Designing an antibody against a Bradyrhizobium toxin-domain protein

An arginine reaches out from a helix of the target to form a salt bridge with the starting antibody. It belongs to a largely helical site that mixes charged, polar and hydrophobic side chains. The target is the Novel toxin 16 domain-containing protein from Bradyrhizobium sp., or possibly one domain of it.

The target sequence: MVAVQQCSDAVKNFLQNNVNQICKPYPRRCRPGDSCQSMDDRIVQFSQCANARKTIDDVCFGGGDYGHQIAYTSARQDAAICVGLTPTAHRHDDS

The starting antibody Fv: VH: EVQLVESGGGLVQPGGSLRLSCAASGYTFDVRFMNWVRQAPGKGLEWVGRILTDIGFTQYSGKFKGRFTISADTSKNTAYLQMNSLRAEDTAVYYCARDLHFFALGMAVWGQGTLVTVSS VL: DIQMTQSPSSLSASVGDRVTITCRSSQSISNNNLFAGLEWYQQKPGKAPKLLIYKVFILQSGVPSRFSGSGSGTDFTLTISSLQPEDFATYYCFQYLLSRLTFGQGTKVEIK

Backbone model:
Amino acid sequence: MVAVQQCSDAVKNFLQNNVNQICKPYPRRCRPGDSCQSMDDRIVQFSQCANARKTIDDVCFGGGDYGHQIAYTSARQDAAICVGLTPTAHRHDDS
Amino acid sequence: EVQLVESGGGLVQPGGSLRLSCAASGYTFDVRFMNWVRQAPGKGLEWVGRILTDIGFTQYSGKFKGRFTISADTSKNTAYLQMNSLRAEDTAVYYCARDLHFFALGMAVWGQGTLVTVSS
Amino acid sequence: DIQMTQSPSSLSASVGDRVTITCRSSQSISNNNLFAGLEWYQQKPGKAPKLLIYKVFILQSGVPSRFSGSGSGTDFTLTISSLQPEDFATYYCFQYLLSRLTFGQGTKVEIK
């Protein structure tokens, strides 16, 4: 089902532009062997993209837009992959 | 509307431990960072670390890694700073802070702070 | 890591003076970078810091228009166009770039 737009076109266009700017370019997934700093930076990028997707879905579609929900979930999964690759010893080495 | 309240500060001996709390109200924990910042008496602001509670991502200033642990309990809408092996130089007011802006990377909202004193 | 240097560390000025505080970063940022920011905070004795300016030049809601921010790249400035008695405080710059975050050391403003 497609959720009904619940915000003005001006608000929707503003929030959609922020999604486009924040989620482009989309960084590659973290891999074993990536540096601590690069994985932390990617977590921030993925998380800000997820936040932008959640914001437009919540404000304009009552949290019910499948396209934004799927993109939100994908960005959160990509951040979680980076978190799973950063064991306690890895983060300890940042001191 | 949005409020942060720190608690758990007090007097502790060197080598001791203390857990600070940051209770949030006026919103539910979301995809935004919660930061810890400290200030020693007569000194400047110093970023301690932050947590992204949804995925459990924590990040620390290099000075505090290994001694301080940040965690959260989303059911209580509360973040924590566990401090171990405390030293006199850890004496400070400890603040929690988060951003309210669309780009959730800054610190627009601050608690009033809680004082930790480490002395013999 | 980012190094932030504020100057001066302290200053004294009279009510009505124009005051400038500078912050220099070891890491250049573009004002168009959505994952980067430069912020200015005011802190009065015994109180939590208060956000004045974010994204280099945007005034936080409720902040008087005598405060302004400027700069780009590595050099940033907070300006108080006409110093008021309530502006006695310490001012901090703060920079973030993705996962790196740093405060400047602060500038104490004393009113004569």
């Amino acid at each position: 089902m497609v959720a009904v737009q619940q915000c003005s076109d001006a608000v929707k266009n503003f929030l959609q532009n922020n999604v486009n700017q924040i989620c482009k370019p989309y960084p590659r997934r973290c891999r074993p062997g990536d540096s601590c700093q690069s994985m932390d930076d990617r977590i921030v990028q993925f998380s800000q993209c997820a936040n932008a997707r959640k914001t437009i879905d919540d404000v304009c579609f009552g949290g019910g837009d499948y396209g934004h929900q799927i993109a939100y979930t994908s960005a959160r999964q990509d951040a979680a992959i980076c978190v799973g690759l950063t064991p306690t010893a890895h983060r300890h080495d940042d001191s | 509307e949005v409020q942060l309240v720190e608690s758990g500060g007090g007097l502790v001996q060197p080598g001791g431990s203390l857990r600070l709390s940051c209770a949030a109200s006026g919103y539910t924990f979301d995809v935004r960072f919660m930061n810890w910042v400290r200030q020693a008496p007569g000194k400047g602001l110093e970023w301690v670390g932050r947590i992204l509670t949804d995925i459990g991502f924590t990040q620390y200033s290099g000075k505090f890694k290994g001694r301080f642990t940040i965690s959260a309990d989303t059911s209580k809408n509360t973040a924590y700073l566990q401090m171990n092996s405390l030293r006199a130089e850890d004496t400070a007011v400890y603040y929690c802070a988060r951003d309210l802006h669309f780009f959730a990377l800054g610190m627009a909202v601050w608690g009033q702070g809680t004082l930790v004193t480490v002395s013999s | 890591d980012i190094q932030m240097t504020q100057s001066p560390s302290s200053l004294s000025a009279s009510v009505g003076d124009r005051v400038t505080i500078t912050c220099r970063s070891s890491q250049s940022i573009s004002n168009n970078n959505l994952f980067a920011g430069l912020e200015w905070y005011q802190q009065k004795p015994g109180k939590a810091p208060k956000l004045l300016i974010y994204k280099v030049f945007i005034l936080q809601s409720g902040v008087p228009s005598r405060f302004s921010g400027s700069g780009s790249g590595t050099d940033f400035t907070l300006t108080i166009s006409s110093l008021q008695p309530e502006d006695f405080a310490t001012y901090y710059c703060f920079q973030y770039l993705l996962s790196r975050l740093t405060f400047g050391q602060g500038t104490k403003v004393e009113i004569k």

Every structure and outcome here is computed, and none is measured at the bench. Numbering runs sequentially along each chain and follows no antibody scheme. Antibody residues are marked heavy or light, and all other numbered residues are the target's. Each mutant is built on, and compared with, the best design so far, called the parent.

At the start, the arginine, Arg76, pairs with heavy Asp54 in CDR-H2. CDR-H3 lies against Leu15, Ile22 and their neighbours, while light Ser99 in CDR-L3 hydrogen bonds to Gln37 and Asp41.

What happens when CDR-H2 takes heavy L52F, I55V and G56R? Predicted binding is about unchanged, and the parent stays. The phenylalanine rests on Val44 and Ser47, where leucine only grazed Ser47. The valine trades Val83 for Arg76, and the new arginine finds no lasting partner. The antibody also shifts, parting heavy Val31 from Asn51 and heavy Leu105 from Gln48, so gains and losses may cancel.

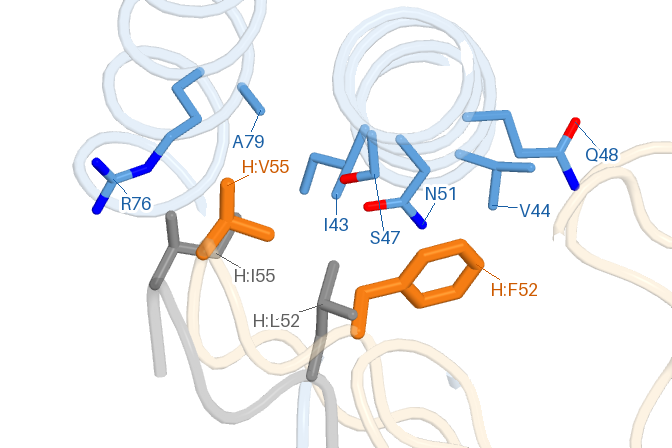
Heavy I55V and L52F near Val44, Ser47, Arg76 and Ala79, with old side chains gray, new ones orange and target residues blue. Throughout, dashed lines are the polar contacts of just the one model drawn; the text goes by what most predictions agree on, which may be fewer bonds.

How does the design respond to heavy F57L with light S99T? The predicted loss is large. In the parent, heavy Phe57 lies against Asp40, Ile43, Val83 and Arg91, and light Ser99 bonds to Gln37 and Asp41. The mutant cannot be placed reliably on the target, so neither of these modest edits can be singled out.

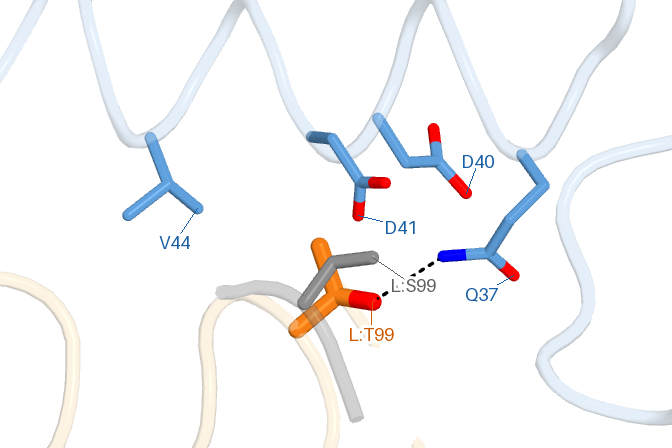
Light S99T beside Gln37, Asp40 and Asp41.

What about heavy I55V with T58H, both in CDR-H2? Predicted binding stays about level, and neither edit is kept. The valine retains Ala79 and Val83 and adds Ala80. The histidine leans on Arg91, as heavy Tyr60 now does, and preserves the hydrogen bond to it, which comes from the backbone and needs no threonine.

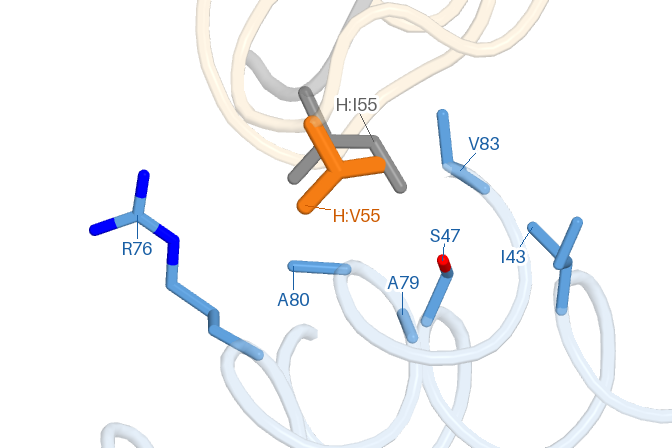
Heavy I55V facing Ala79, Ala80 and Val83.

Where do heavy L52F, heavy A104F and light L34K lead? To no real change in predicted binding, so the parent stands. In CDR-L1, the lysine covers Gln21 and Ile22 as leucine did, and adds hydrogen bonds to the backbone of Gln21 and Lys24. Heavy Phe52 meets Ser47, while heavy Phe104 has no consistent partner. A shift in the pose separates heavy Ile55 from Val83 and heavy Phe57 from Asp40, perhaps offsetting the new bonds.

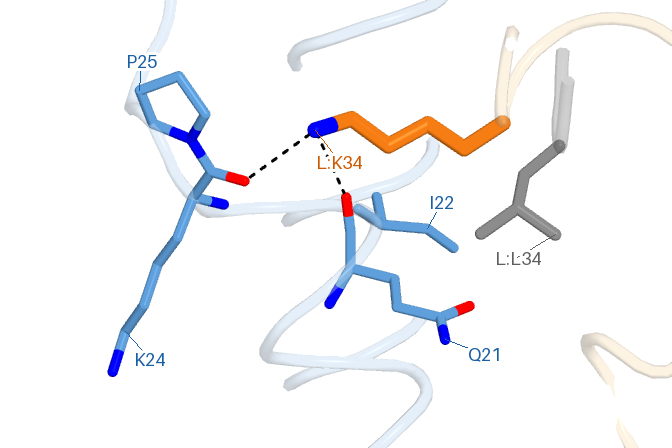
Light L34K near Gln21, Ile22 and Lys24.

What do heavy V31L and F57Y do together? They give a predicted gain, and this mutant becomes the parent. Tyrosine keeps a ring against Ile43 and Val83 and hydrogen bonds to Asp40, which phenylalanine could only touch. In CDR-H1, the longer leucine reaches Tyr72 and Arg76 while its backbone bonds to Asn51. A ring with a hydroxyl plausibly suits a hydrophobic patch edged by an acid, but either edit could supply the gain.

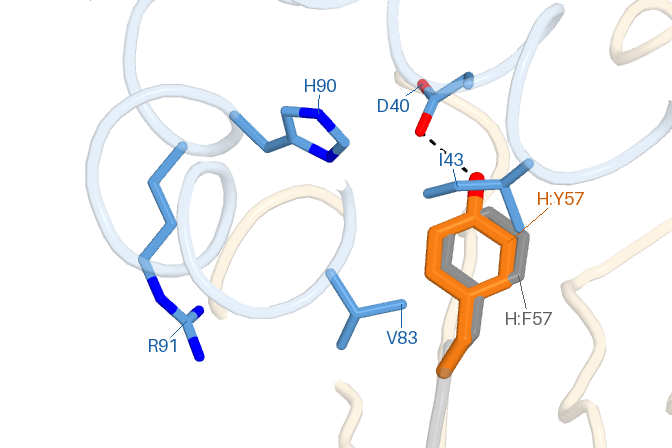
Heavy F57Y among Asp40, Ile43 and Val83.

What follows from heavy F33L, heavy F102L and light S99L? Predicted binding is sharply reduced, and no dependable pose emerges. The parent has heavy Phe33 on Val44 and heavy Phe102 on Leu15 and Thr55. Both rings go, along with the hydrogen-bonding hydroxyl of light Ser99, and any of these losses could be responsible.

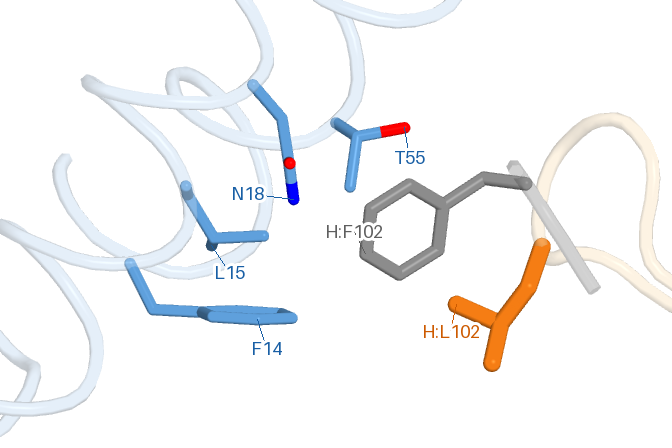
Heavy F102L, laid onto the parent's pose, near Leu15, Asn18 and Thr55.

How do heavy L31T, Y57K and F102I fare? They bring a large predicted loss. The lysine forms a salt bridge with Asp40 and still lies along Ile43 and Val83. However, the threonine bonds to Asn51 without reaching Tyr72 or Arg76, and the isoleucine touches Ala52 in place of Leu15 and Thr55. The new charge pair apparently cannot make up for what is removed.

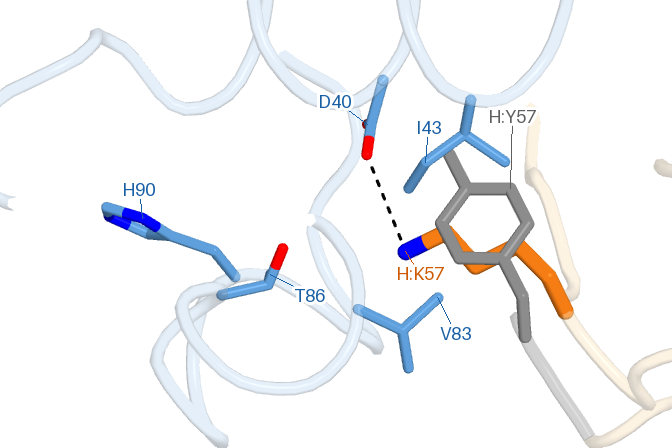
Heavy Y57K beside Asp40, Ile43 and Val83.

And heavy R32H with F102V? Predicted binding is essentially unchanged, and the parent remains. In CDR-H1, histidine hydrogen bonds to Asn51, which arginine only brushed. In CDR-H3, valine leaves Leu15 and Thr55 for Asn51 and a backbone hydrogen bond to Gln48, while heavy Phe103 picks up Ile22. The ring at heavy position 102 thus seems dispensable.

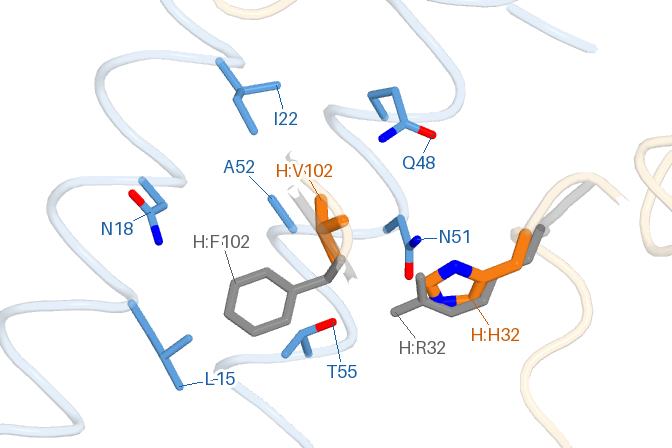
Heavy F102V and R32H near Gln48, Asn51 and Thr55.

What is the effect of heavy L52Y with Y57H? Predicted binding falls steeply. The edited residues' contacts do not explain it, since tyrosine still meets Ser47 and histidine keeps Asp40, Ile43 and Val83. The antibody does move, taking heavy Leu31 off Tyr72 and Arg76, so the cost may be paid in another loop.

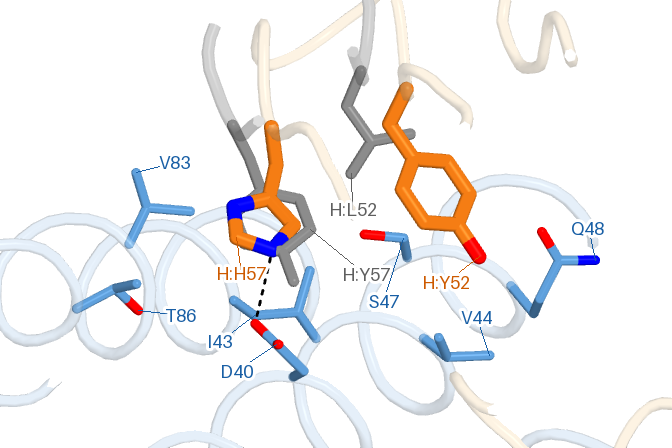
Heavy Y57H and L52Y with Asp40, Ile43, Ser47 and Val83.

What if heavy R50K accompanies light S99Y? The result is a large predicted loss, with no trustworthy placement of the antibody. Heavy Arg50 only skims Val44 in the parent, whereas light Ser99 sits close against Gln37, Asp40 and Asp41. A bulky tyrosine probably fits poorly there, although that edit is not tested alone.

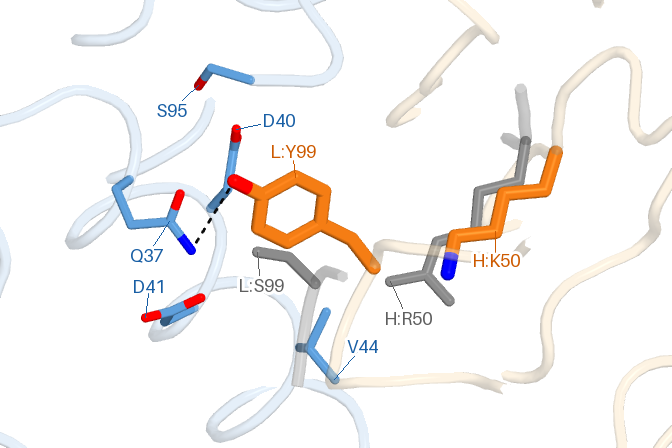
Light S99Y and heavy R50K near Gln37, Asp41 and Val44.

How about heavy F33M, F103Q and L105F? Predicted binding is reduced. Methionine contacts Gln48 instead of Val44, glutamine loses the old ring's faint touch on Phe14 and Asn18, and the new phenylalanine hardly meets Gln48, where leucine rested. Heavy Leu31 also leaves Tyr72 and Arg76, suggesting a generally looser fit.

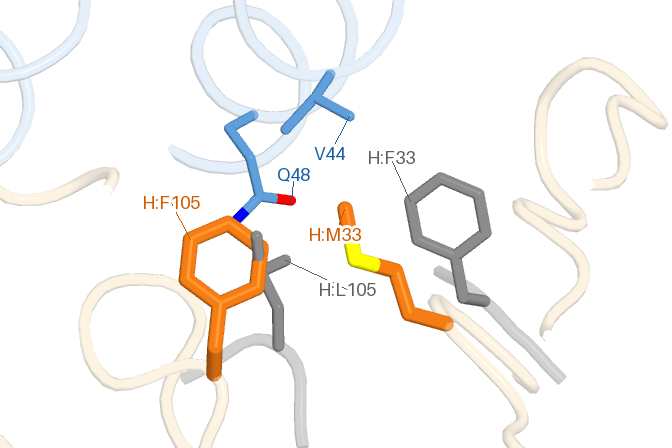
Heavy F33M and L105F beside Val44 and Gln48.

What comes of heavy F33Y, Y57F and F103L? This mutant shows a predicted loss. Restoring heavy Phe57 preserves the hydrophobic contacts but removes the hydrogen bond to Asp40, and heavy Tyr33 only grazes Val44, on which phenylalanine sat. The leucine does settle against Asn18 and Ile22. The result fits a useful role for the hydroxyl of heavy Tyr57 without isolating it.

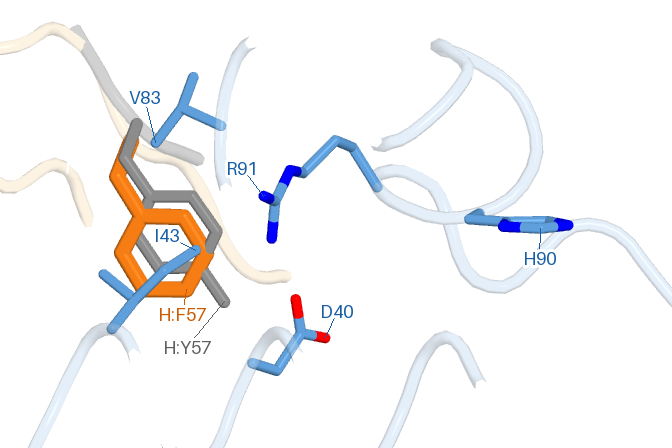
Heavy Y57F facing Asp40, Ile43 and Val83.

How does the interface take heavy Y57D with L105W? Predicted binding is greatly reduced. The aspartate keeps Ile43 but abandons Asp40 and Val83 for Ser47, possibly because the two acids repel. The tryptophan loses leucine's hold on Gln48, and in the altered pose heavy Phe33 comes off Val44.

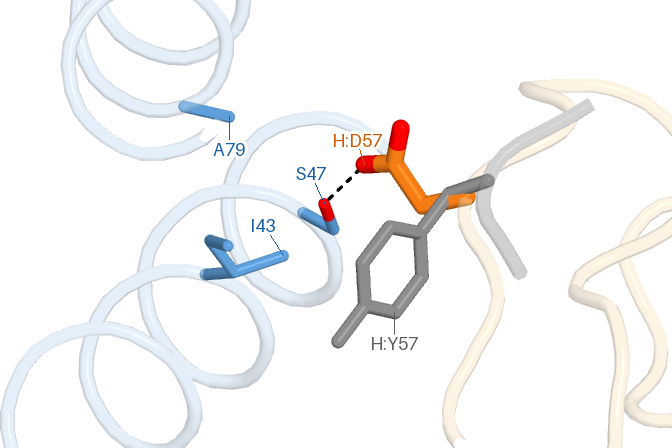
Heavy Y57D near Ile43, Ser47 and Ala79, with the parent laid onto the new pose.

What happens with heavy D30S, heavy F102V and light L34P? Predicted binding is improved, and all three edits pass into the new parent. The valine gives up Leu15, keeps Thr55, and adds Ala52 and a backbone hydrogen bond to Gln48. The serine brushes Tyr72, where aspartate had no partner, and the proline retains Ile22. Heavy Phe29 also gains Lys54, and heavy Ile55 regains Val83. Since F102V earlier appeared in a neutral mutant, the gain may depend on its companions.

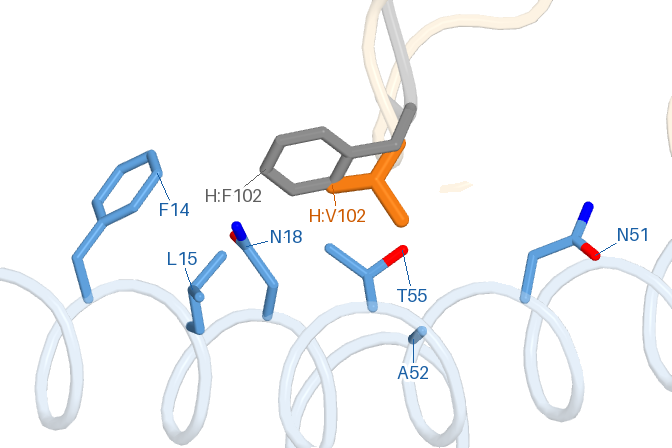
Heavy F102V near Leu15, Ala52 and Thr55.

What do heavy R32H, R50Q and T58A bring? A predicted gain, making this mutant the parent. Their own contacts offer little explanation: histidine skims Asn51, glutamine skims Val44, and alanine stays clear of the target, much like their predecessors. Nearby, heavy Phe33 adds Ser47 and Gln48, and heavy Leu31 exchanges Arg76 for Lys54. Removing two long, charged side chains may let their neighbours settle.

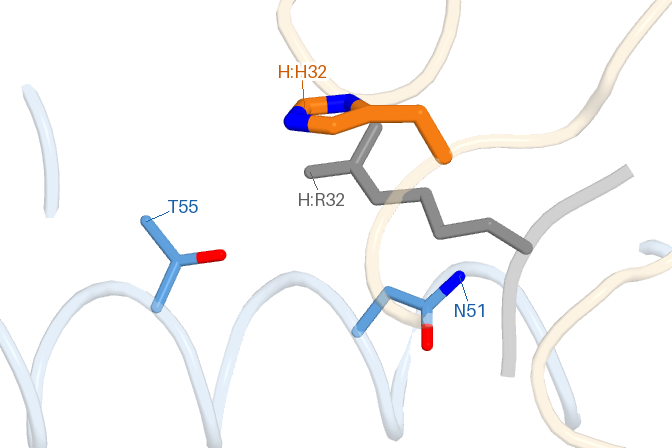
Heavy R32H beside Asn51 and Thr55.

How do heavy F33W and F103Y compare with this parent? They produce a large predicted loss. Tryptophan holds Val44 but loses Ser47 and Gln48, while tyrosine gives up Leu15 and Thr55 for Ile22. Heavy Asp54 swaps its hydrogen bonds to Ser47 and Arg76 for a salt bridge with Arg76. The larger side chains seem to disturb an already close fit.

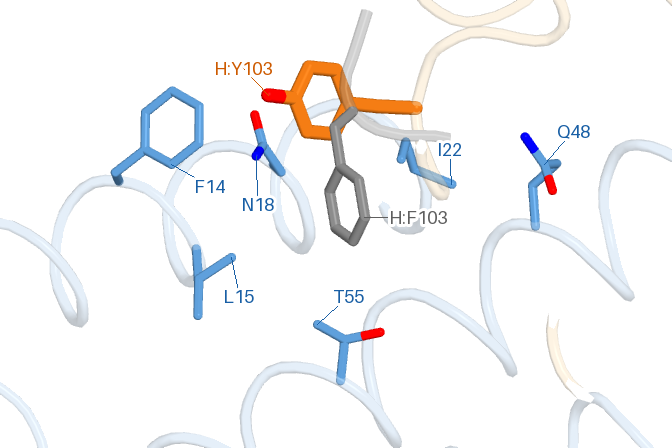
Heavy F103Y among Phe14, Leu15, Asn18 and Ile22.

And if heavy F33W is paired with L31S? Predicted binding is again much reduced. The serine keeps the backbone bond to Asn51 and bonds to Arg76, but lacks leucine's packing against Asn51 and Lys54. Tryptophan sits on Ile43 and Val44, away from Ser47 and Gln48, and heavy Asp54 rearranges as before. The repetition points toward the tryptophan, though it never appears alone.

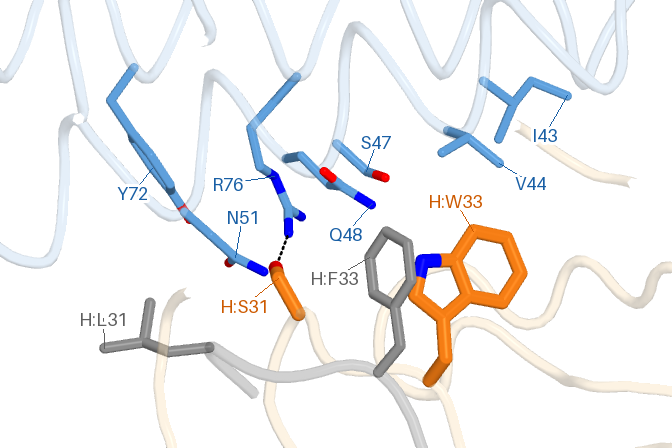
Heavy F33W and L31S near Val44, Ser47, Asn51 and Arg76.

The best design overall carries heavy D30S, V31L, R32H, R50Q, F57Y, T58A and F102V, with light L34P. Its predicted binding is greatly improved over the start, and its interface is modelled with confidence.

Its sequence: VH: EVQLVESGGGLVQPGGSLRLSCAASGYTFSLHFMNWVRQAPGKGLEWVGQILTDIGYAQYSGKFKGRFTISADTSKNTAYLQMNSLRAEDTAVYYCARDLHVFALGMAVWGQGTLVTVSS VL: DIQMTQSPSSLSASVGDRVTITCRSSQSISNNNPFAGLEWYQQKPGKAPKLLIYKVFILQSGVPSRFSGSGSGTDFTLTISSLQPEDFATYYCFQYLLSRLTFGQGTKVEIK

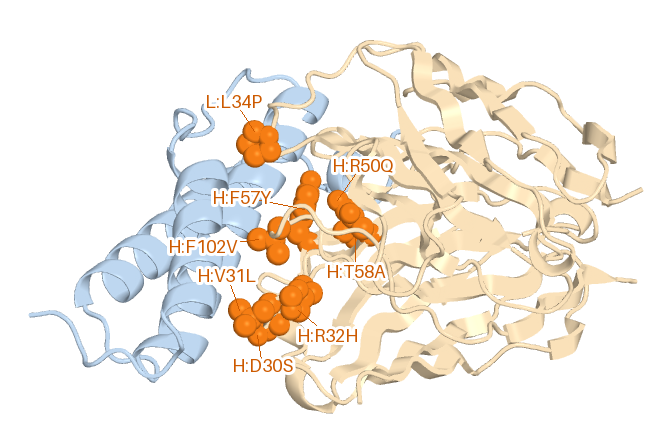
The whole final complex, with the target pale blue, the antibody pale orange and side chains that differ from the start as orange spheres.

What, then, does this target want? Because the edits come in groups, each preference is an inference. Around Asp40 and Asp41, the predictions favor neutral hydrogen-bond donors. Heavy Tyr57 bonds to Asp40 while covering Ile43 and Val83, and the small light Ser99 bonds to Gln37 and Asp41.

Along the helices, they favor hydrophobic side chains of matching size: heavy Phe33 over Val44, Ser47 and Gln48, heavy Phe103 against Phe14 and Leu15, and heavy Leu31 along Asn51 and Lys54. Valine suffices at heavy position 102. Heavy Asp54 supplies hydrogen bonds to Ser47 and Arg76, and light Phe35 and Leu98 add packing, though these three are never varied.

The predictions argue against enlarging light Ser99 or heavy Leu105, putting a charge at heavy position 57, placing a small polar residue at heavy position 31, or replacing heavy Phe33 or Phe103. They also give no support to pursuing a salt bridge at the expense of the surrounding fit.